# A nanobody against a Pseudomonadota ferredoxin

The starting design was a 122-residue nanobody whose three binding loops, CDR1 to CDR3, gathered around a helix of a ferredoxin from Pseudomonadota.

Target sequence: MKVKCVKLLDARGREVNDSPWLTLERVYPVLGIFVDPDGRRSYQIITNDRDPGFAAMVCPSAECFEIVSTMVPSNWRLKIRENGVMSIAPGAWQEPGFLEAFYDRDPAVYPIFERERDLILSEDP

Starting design: QVQLVESGGGVVQPGRSLRLSCAASGFFFIIYRMGWYRQAPGKQRELVASISVFDGSTNYADSVKGRFTISRDNSKNTMYLQMNSLKPEDTAVYYCATRAYDLLRGEPLYHWGQGTQVTVSS

Structure prediction before any mutation:
């Protein structure tokens, strides 16, 4: 699945001209989808930065994007949380403590993160 | 940078309750863990309770289990510490802290509040 940035929003949902996270017209591979109990969608993507060590995953509103590829990654799993939040992402990333370890730069989780990311990217080049 | 604003400290009698709150704000950070630490005079700073932003899982120091409860309001980016059955040993400065990934530096950092005094005395 891929999305194109067609709109930039601030934290209040107001349209802005500039963002540190996104570039207008840039295509982003979607690594995951999150749906809150109100039905608001967000797409997990890697930010614009050239990765000065680790690409940071961010989860901007789906309202920023137009879908340009509908191919579903083979490693996505749905998790429905007790509060009604739905998460669609690689199953390995949804294990307790995994994303915290990723942001803590724990080298043990990087091969697992990269394996699942690279599978997503290779299936929809 | 992350900014942390603490409130809710004070002086109370043993067996009473207090509720601490911490509001977090900032740009270019991904906050993924929040917690409360405390430091008594002449002692090292210690973890009291922490909560995961991603899954809501909690961790407590053994000395506060069953008495203290950490919670988080995602819509306000605010966390709370409910402190019940307070003891003189709970007397300390309580610090709000976050673990956040700095997107500009490409590394995780701790951010600390200024602290709020909790005093439990008869």

Nothing was measured experimentally; all structures and binding effects were computational predictions. Numbering runs sequentially along each chain and follows no antibody scheme.

The target helix presented an acidic pair, E100 and D104, which formed salt bridges with binder R33. Target D104 also paired with binder R99 and hydrogen-bonded to binder Y32. Nearby, binder F54 lay against target L99 and Y103, while CDR3 reached the target loops carrying W21 and R105.

## The loops around the acidic helix

After E107W/P108N, the binder was predicted to bind far more loosely. In CDR3, E107 had made no lasting contact, whereas P108 had rested against target D104 and R105. The mutant could not be placed reliably, so its new contacts were unknown. Losing the rigid proline may have loosened the loop, or the tryptophan may have been too bulky.

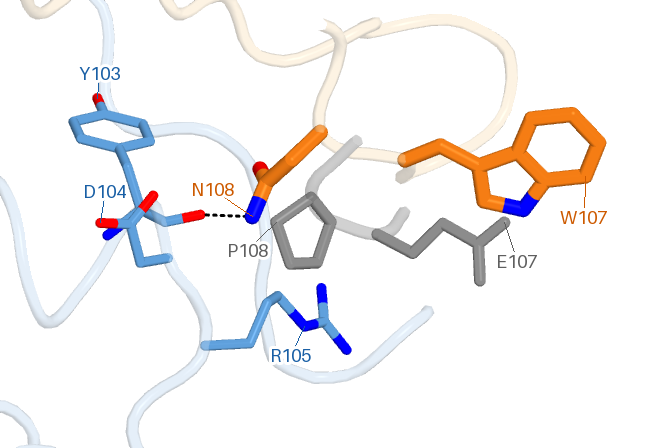
Binder P108N and E107W are shown near target Y103, D104 and R105, with old side chains gray, new ones orange and target residues blue. These views use one predicted model apiece and draw its polar contacts as dashes; a bond that most other predictions lack is treated as absent in the text.

With Y32R/L103F applied, predicted binding was greatly reduced, and no dependable pose emerged. Y32 in CDR1 had lain across target E100, Y103 and D104, and L103 in CDR3 had touched target W21. Arginine could complement the acids but lacks tyrosine's ring, and phenylalanine needs more room than leucine. Either could have been responsible.

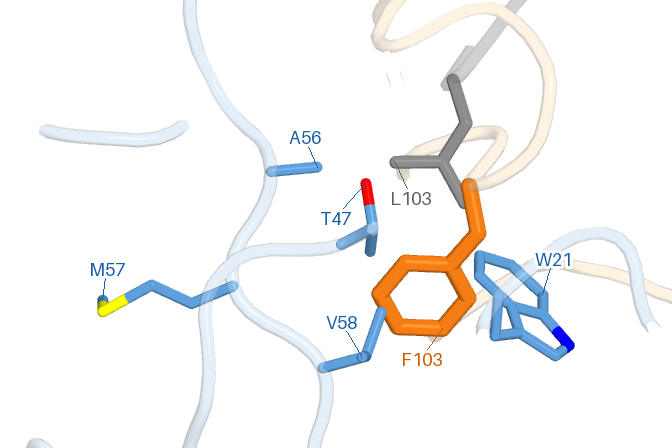
Binder L103F, overlaid on the earlier pose, is shown near target W21, A56 and V58.

For Y32H/P108R, the computed consequence was much worse binding. Both replaced residues had leaned on target D104, and the mutant's placement was uncertain. Histidine kept a ring in CDR1 but perhaps lacked tyrosine's reach, while the added positive charge in CDR3 was evidently not enough to compensate.

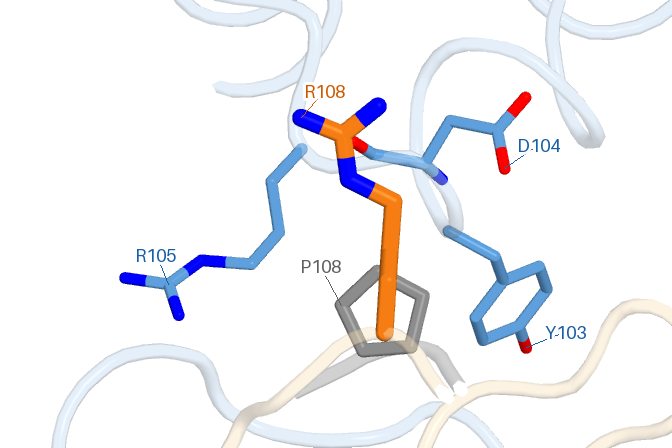
Binder P108R, overlaid on the earlier pose, is shown near target Y103, D104 and R105.

Consider Y32L/R99S/L103F, which was expected to weaken binding severely. It removed the tyrosine hydroxyl and the CDR3 arginine that had engaged target D104, and enlarged the side chain facing target W21. Leaving that aspartate short of partners was a plausible cause, although there was no trustworthy pose to confirm it.

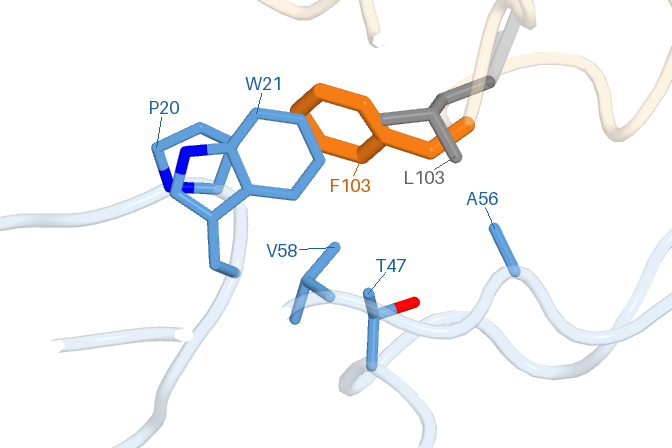
Binder L103F, overlaid on the earlier pose, is shown near target P20, W21 and V58.

After V53I/F54P/Y110R, the modelled binding was far looser, with no settled orientation. Binder V53 had only grazed target E100, and binder Y110 had no regular partner. Suspicion therefore fell on CDR2 position 54, where proline removed the ring covering target L99 and Y103 and constrained the backbone, but that mutation was not tested alone.

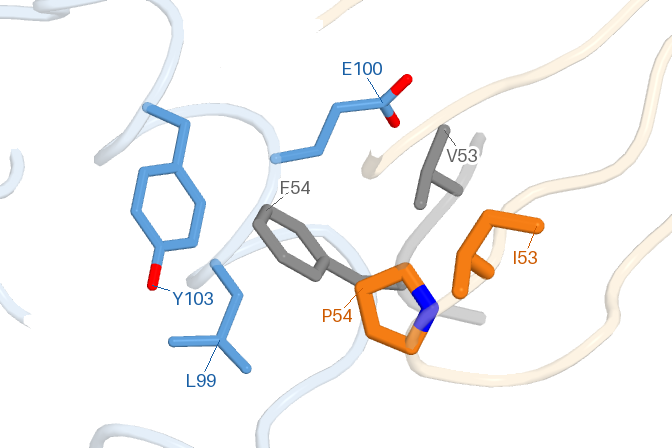
Binder F54P and V53I are shown near target L99, E100 and Y103.

With I30V/R33K/R99K applied, predicted binding was enhanced, and this mutant replaced the starting design as the running best. In CDR1, the smaller V30 kept target Y103 but let go of A56. Binder K33 lay against target E100 and paired with it alone, where arginine had bridged both acids, and binder K99 retained the salt bridge to target D104. In CDR2, F54 gained contact with target F34, and D55 gained a backbone hydrogen bond to target R81. Smaller side chains of unchanged charge may have let the loops seat better.

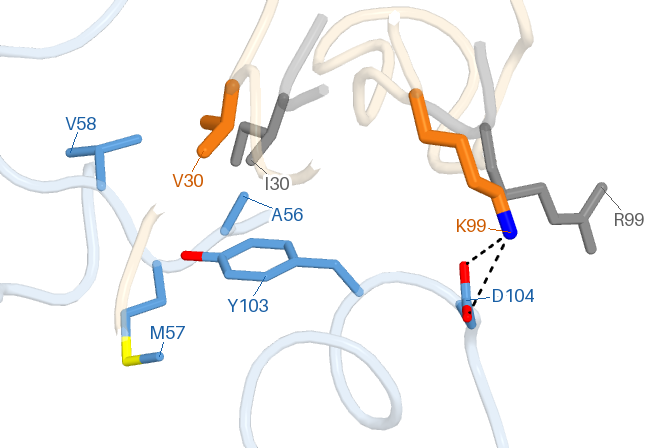
Binder I30V and R99K are shown near target A56, V58, Y103 and D104.

For K33N/K99H, the prediction was a steep loss of binding relative to the new running best. The binder's lysines had formed salt bridges with target E100 and D104, and their replacements yielded no reliable complex. Asparagine is neutral and histidine mostly so, which suggested that the acidic pair needed positive partners.

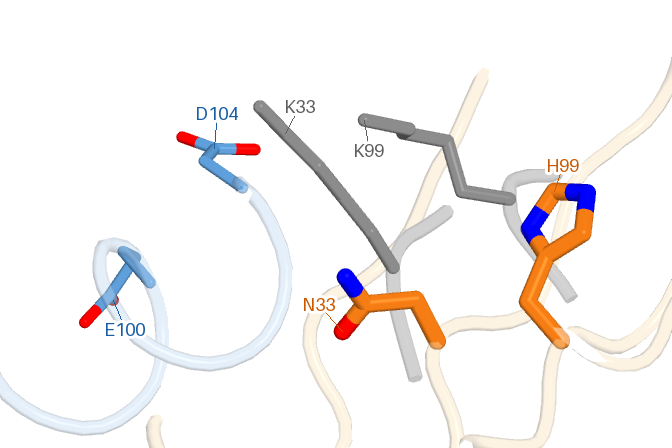
Binder K33N and K99H are shown near target E100 and D104.

Consider F27V/Y32K/G106Y, which was computed to bind much worse and could not be positioned with confidence. Binder F27 had touched target P20, binder Y32 had covered the helix, and G106 in CDR3 had hydrogen-bonded through its backbone to target R105. CDR1 lost aromatic surface, and tyrosine may have disfavored a backbone shape that glycine allowed.

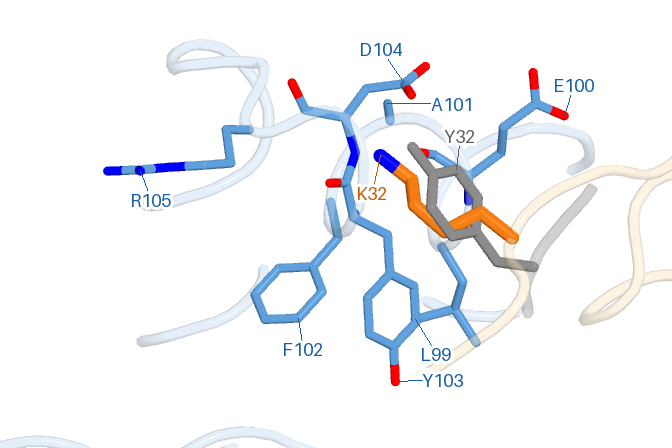
Binder Y32K, overlaid on the earlier pose, is shown near target E100, Y103 and D104.

After Y32F/D55W/G106W, the binder was expected to hold far more weakly, and its pose was unresolved. Phenylalanine preserved the ring at binder position 32 but lacked the hydroxyl for target D104. Binder D55 had hydrogen-bonded to target R81 and G97, and binder G106 to target R105. With bulky tryptophans at both sites, the hydroxyl's own worth could not be judged.

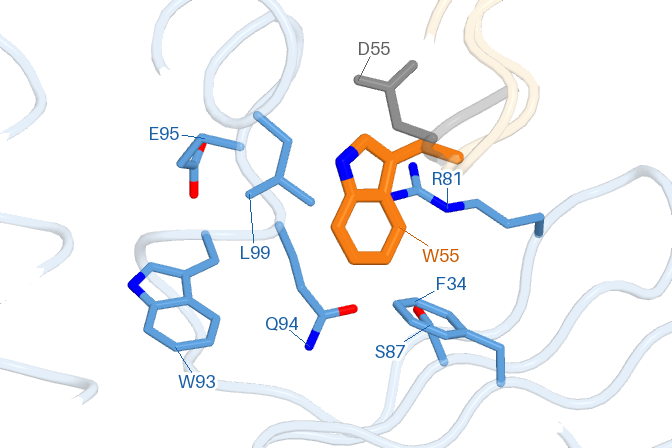
Binder D55W is shown near target F34, R81, E95 and L99.

## The flanking target loops and the hydrophobic patch

With G106D/P108I applied, modelled binding was reduced. Binder D106 formed a salt bridge with target R105 in place of glycine's backbone hydrogen bond, but binder I108 touched only target D104, and binder Y101 also lost its packing against target R105. Binder F27 gained target D10, while binder D55 lost its bond to target R81. The new charge pair apparently did not repay these losses.

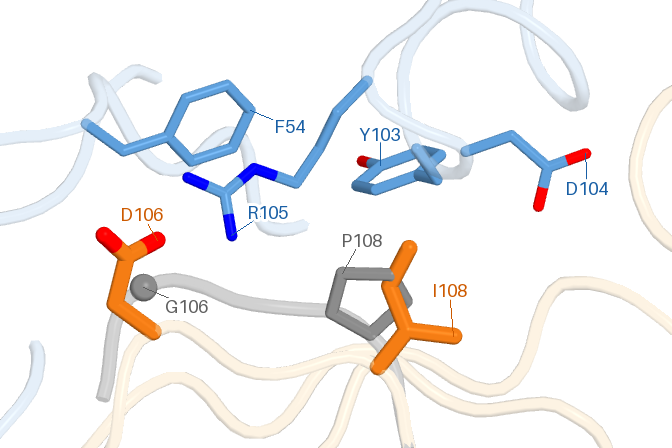
Binder P108I and G106D are shown near target F54, D104 and R105.

For G26P/F28G, the predicted result was improved binding, and the mutant became the running best. CDR1 position 26 had no persistent contact before or after. Binder F28 had rested on target P20, whereas glycine merely brushed target W21, and binder D55 lost its bond to target R81. The contacts did not explain the gain; a more favorable loop shape was one possibility.

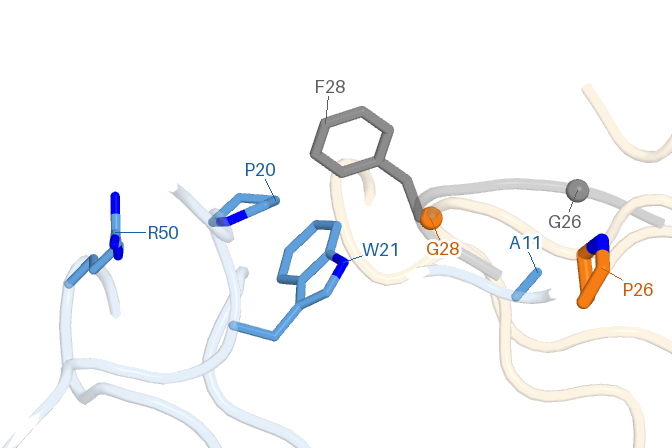
Binder F28G and G26P are shown near target A11, P20 and W21.

Consider F54Y/Y101F, which lowered predicted binding. In CDR2, Y54 met the same target residues as phenylalanine had, F34, L99 and Y103, so it brought a hydroxyl to a largely nonpolar patch without an evident partner. In CDR3, F101 kept target Y103 and R105 and added target F54, but lost the hydrogen bond to R105. Either hydroxyl change could have been costly.

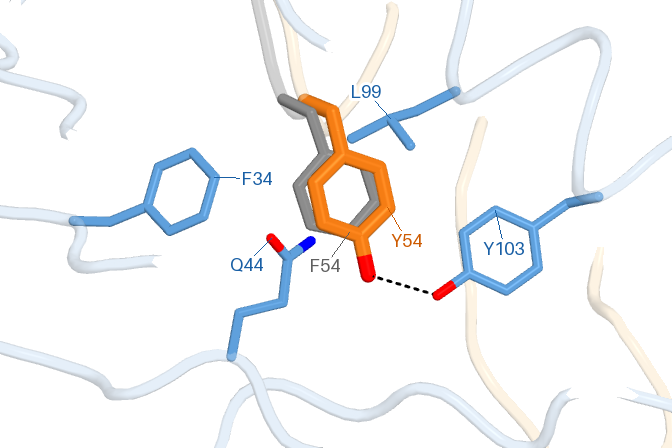
Binder F54Y is shown near target F34, Q44, L99 and Y103.

After G28F/D55E, the binder was computed to bind more loosely. The restored CDR1 ring lay against target P20 and W21. Binder E55 kept the hydrogen bond to the backbone of target G97 and reached target P96, and binder Y101 picked up target F54. These added contacts did not account for the decline.

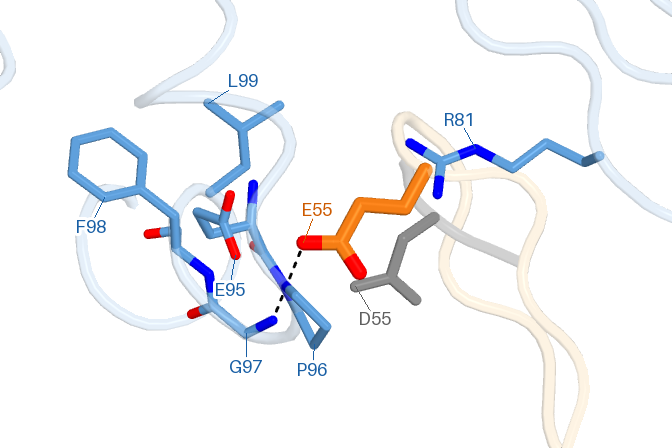
Binder D55E is shown near target R81, P96 and G97.

With G28F/V30I/K33R applied, expected binding fell sharply. These CDR1 reversions put F28 against target P20 and extended I30 to target V58, while R33 kept the salt bridge to target E100 without lysine's packing. In CDR3, Y101 gained target F54, but L103 lost target V58 and P108 lost target D104. A bulkier CDR1 may have disturbed the seating of CDR3.

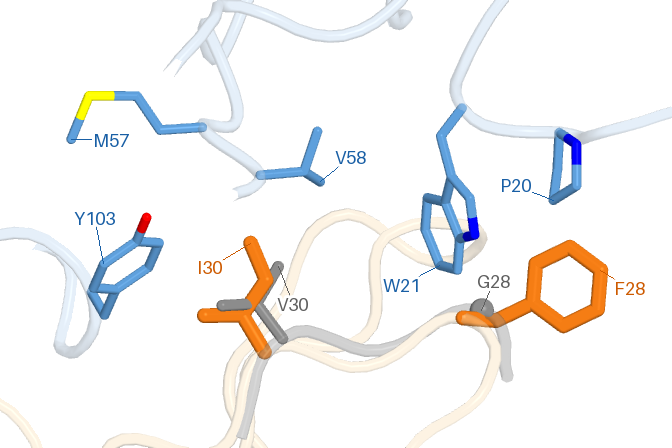
Binder V30I and G28F are shown near target P20, W21, V58 and Y103.

For Y101L/L103A, the modelled consequence was weaker binding. Binder L101 touched target F54 and Y103 but gave up tyrosine's packing and hydrogen bond with target R105. Binder A103 still met target W21 but fell short of V58. Although binder V30 gained target W21, the smaller CDR3 side chains probably covered this surface less well.

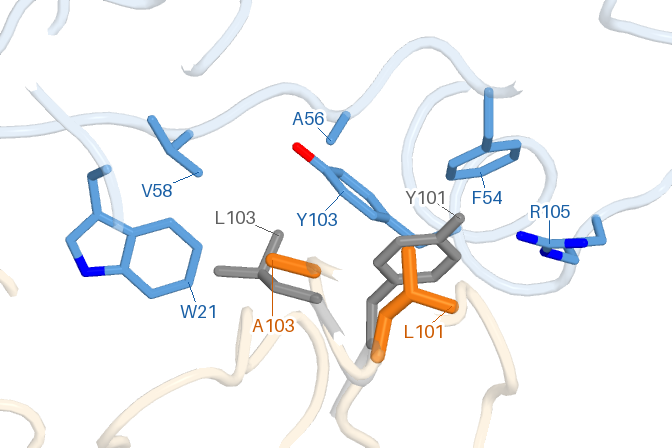
Binder Y101L and L103A are shown near target W21, V58, Y103 and R105.

Consider L104E/L109T, which improved predicted binding and was carried forward as the running best. Neither CDR3 leucine had held a stable contact; binder E104 only skimmed target W21, and binder T109 remained unengaged. In CDR2, however, F54 and D55 gained backbone hydrogen bonds to target R81, and D55 settled against target P96. Any benefit from making these positions polar seemed to be indirect.

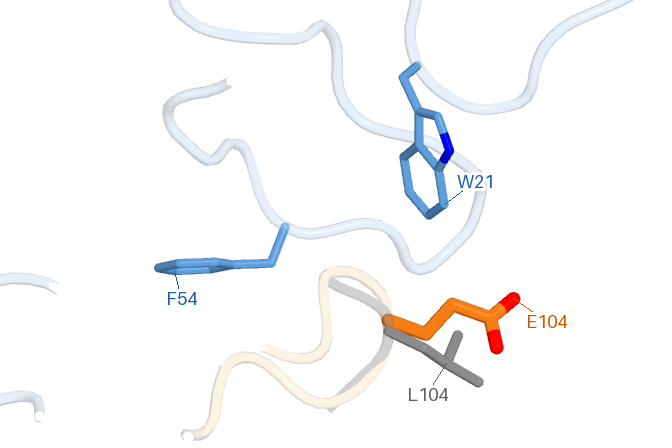
Binder L104E is shown near target W21 and F54.

## The nonpolar and charged sides of the helix

After F54A/K99Y, the binder was predicted to bind far more weakly, and no convincing pose remained. Alanine removed the CDR2 ring that had nestled among target F34, L99 and Y103. Tyrosine removed the charge of binder K99, which by then bridged both target E100 and D104. The hydrophobic and electrostatic losses could not be separated.

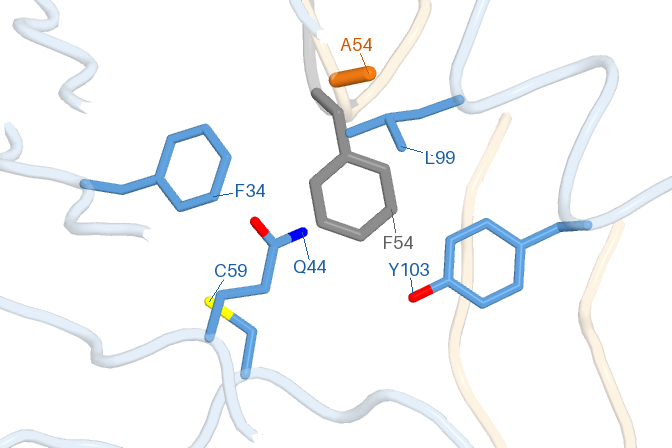
Binder F54A, overlaid on the earlier pose, is shown near target F34, L99 and Y103.

With Y32K/K33L/L103A applied, computed binding was greatly reduced, and the placement was unreliable. The binder lost its ring over the helix, the lysine paired with target E100, and the leucine spanning target W21 and V58. A positive charge one position earlier in CDR1 apparently could not substitute for all this.

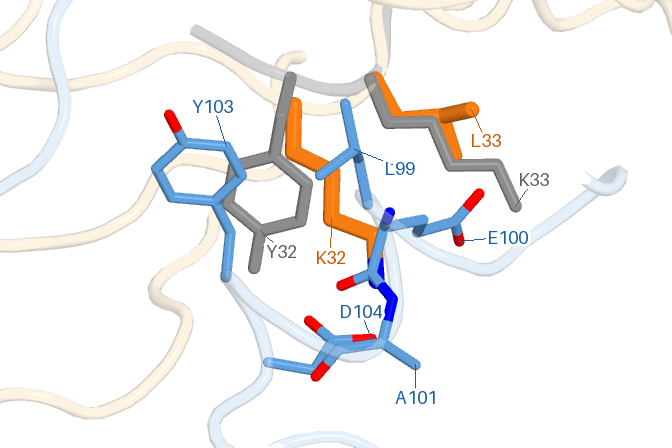
Binder Y32K and K33L, overlaid on the earlier pose, are shown near target E100, Y103 and D104.

## The whole interface

The best design overall carried G26P/F28G/I30V/R33K/R99K/L104E/L109T. It was predicted to bind far better than the start, with a confidently modelled interface.

Final design: QVQLVESGGGVVQPGRSLRLSCAASPFGFVIYKMGWYRQAPGKQRELVASISVFDGSTNYADSVKGRFTISRDNSKNTMYLQMNSLKPEDTAVYYCATKAYDLERGEPTYHWGQGTQVTVSS

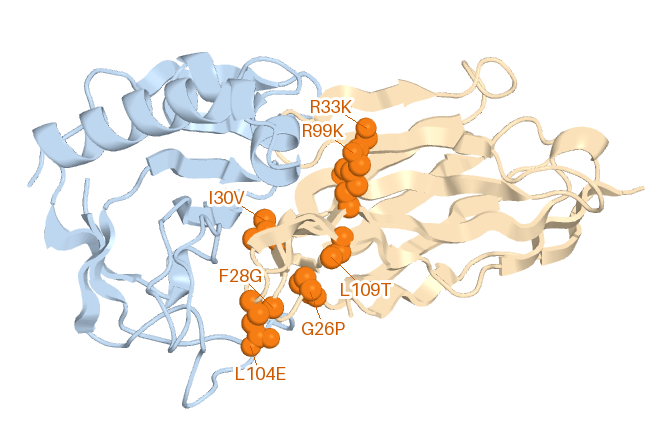
The whole final complex is shown with the target pale blue, the binder pale orange and side chains that differ from the start as orange spheres.

The predictions favored positive charge at binder positions 33 and 99, facing target E100 and D104, with lysine at both in the best combination. They also favored tyrosine at binder position 32, lying across the helix and hydrogen-bonding to target D104. Every mutant that replaced it fared much worse, although each carried other mutations.

Around this center, the favored binder had phenylalanine at 54 for target F34, L99 and Y103, aspartate at 55 beside target R81 and G97, tyrosine at 101 against target Y103 and R105, and leucine at 103 across target W21 and V58. It kept its own G106 and P108 next to target R105. Small side chains at binder positions 28 and 30, proline at 26 and polar residues at 104 and 109 accompanied the gains, though none was tested alone.

The predictions argued against neutralizing the binder's lysines, removing its central aromatic rings, restoring bulk to CDR1, or replacing G106 and P108. Extra contacts at the rim were not in themselves a sign of tighter predicted binding.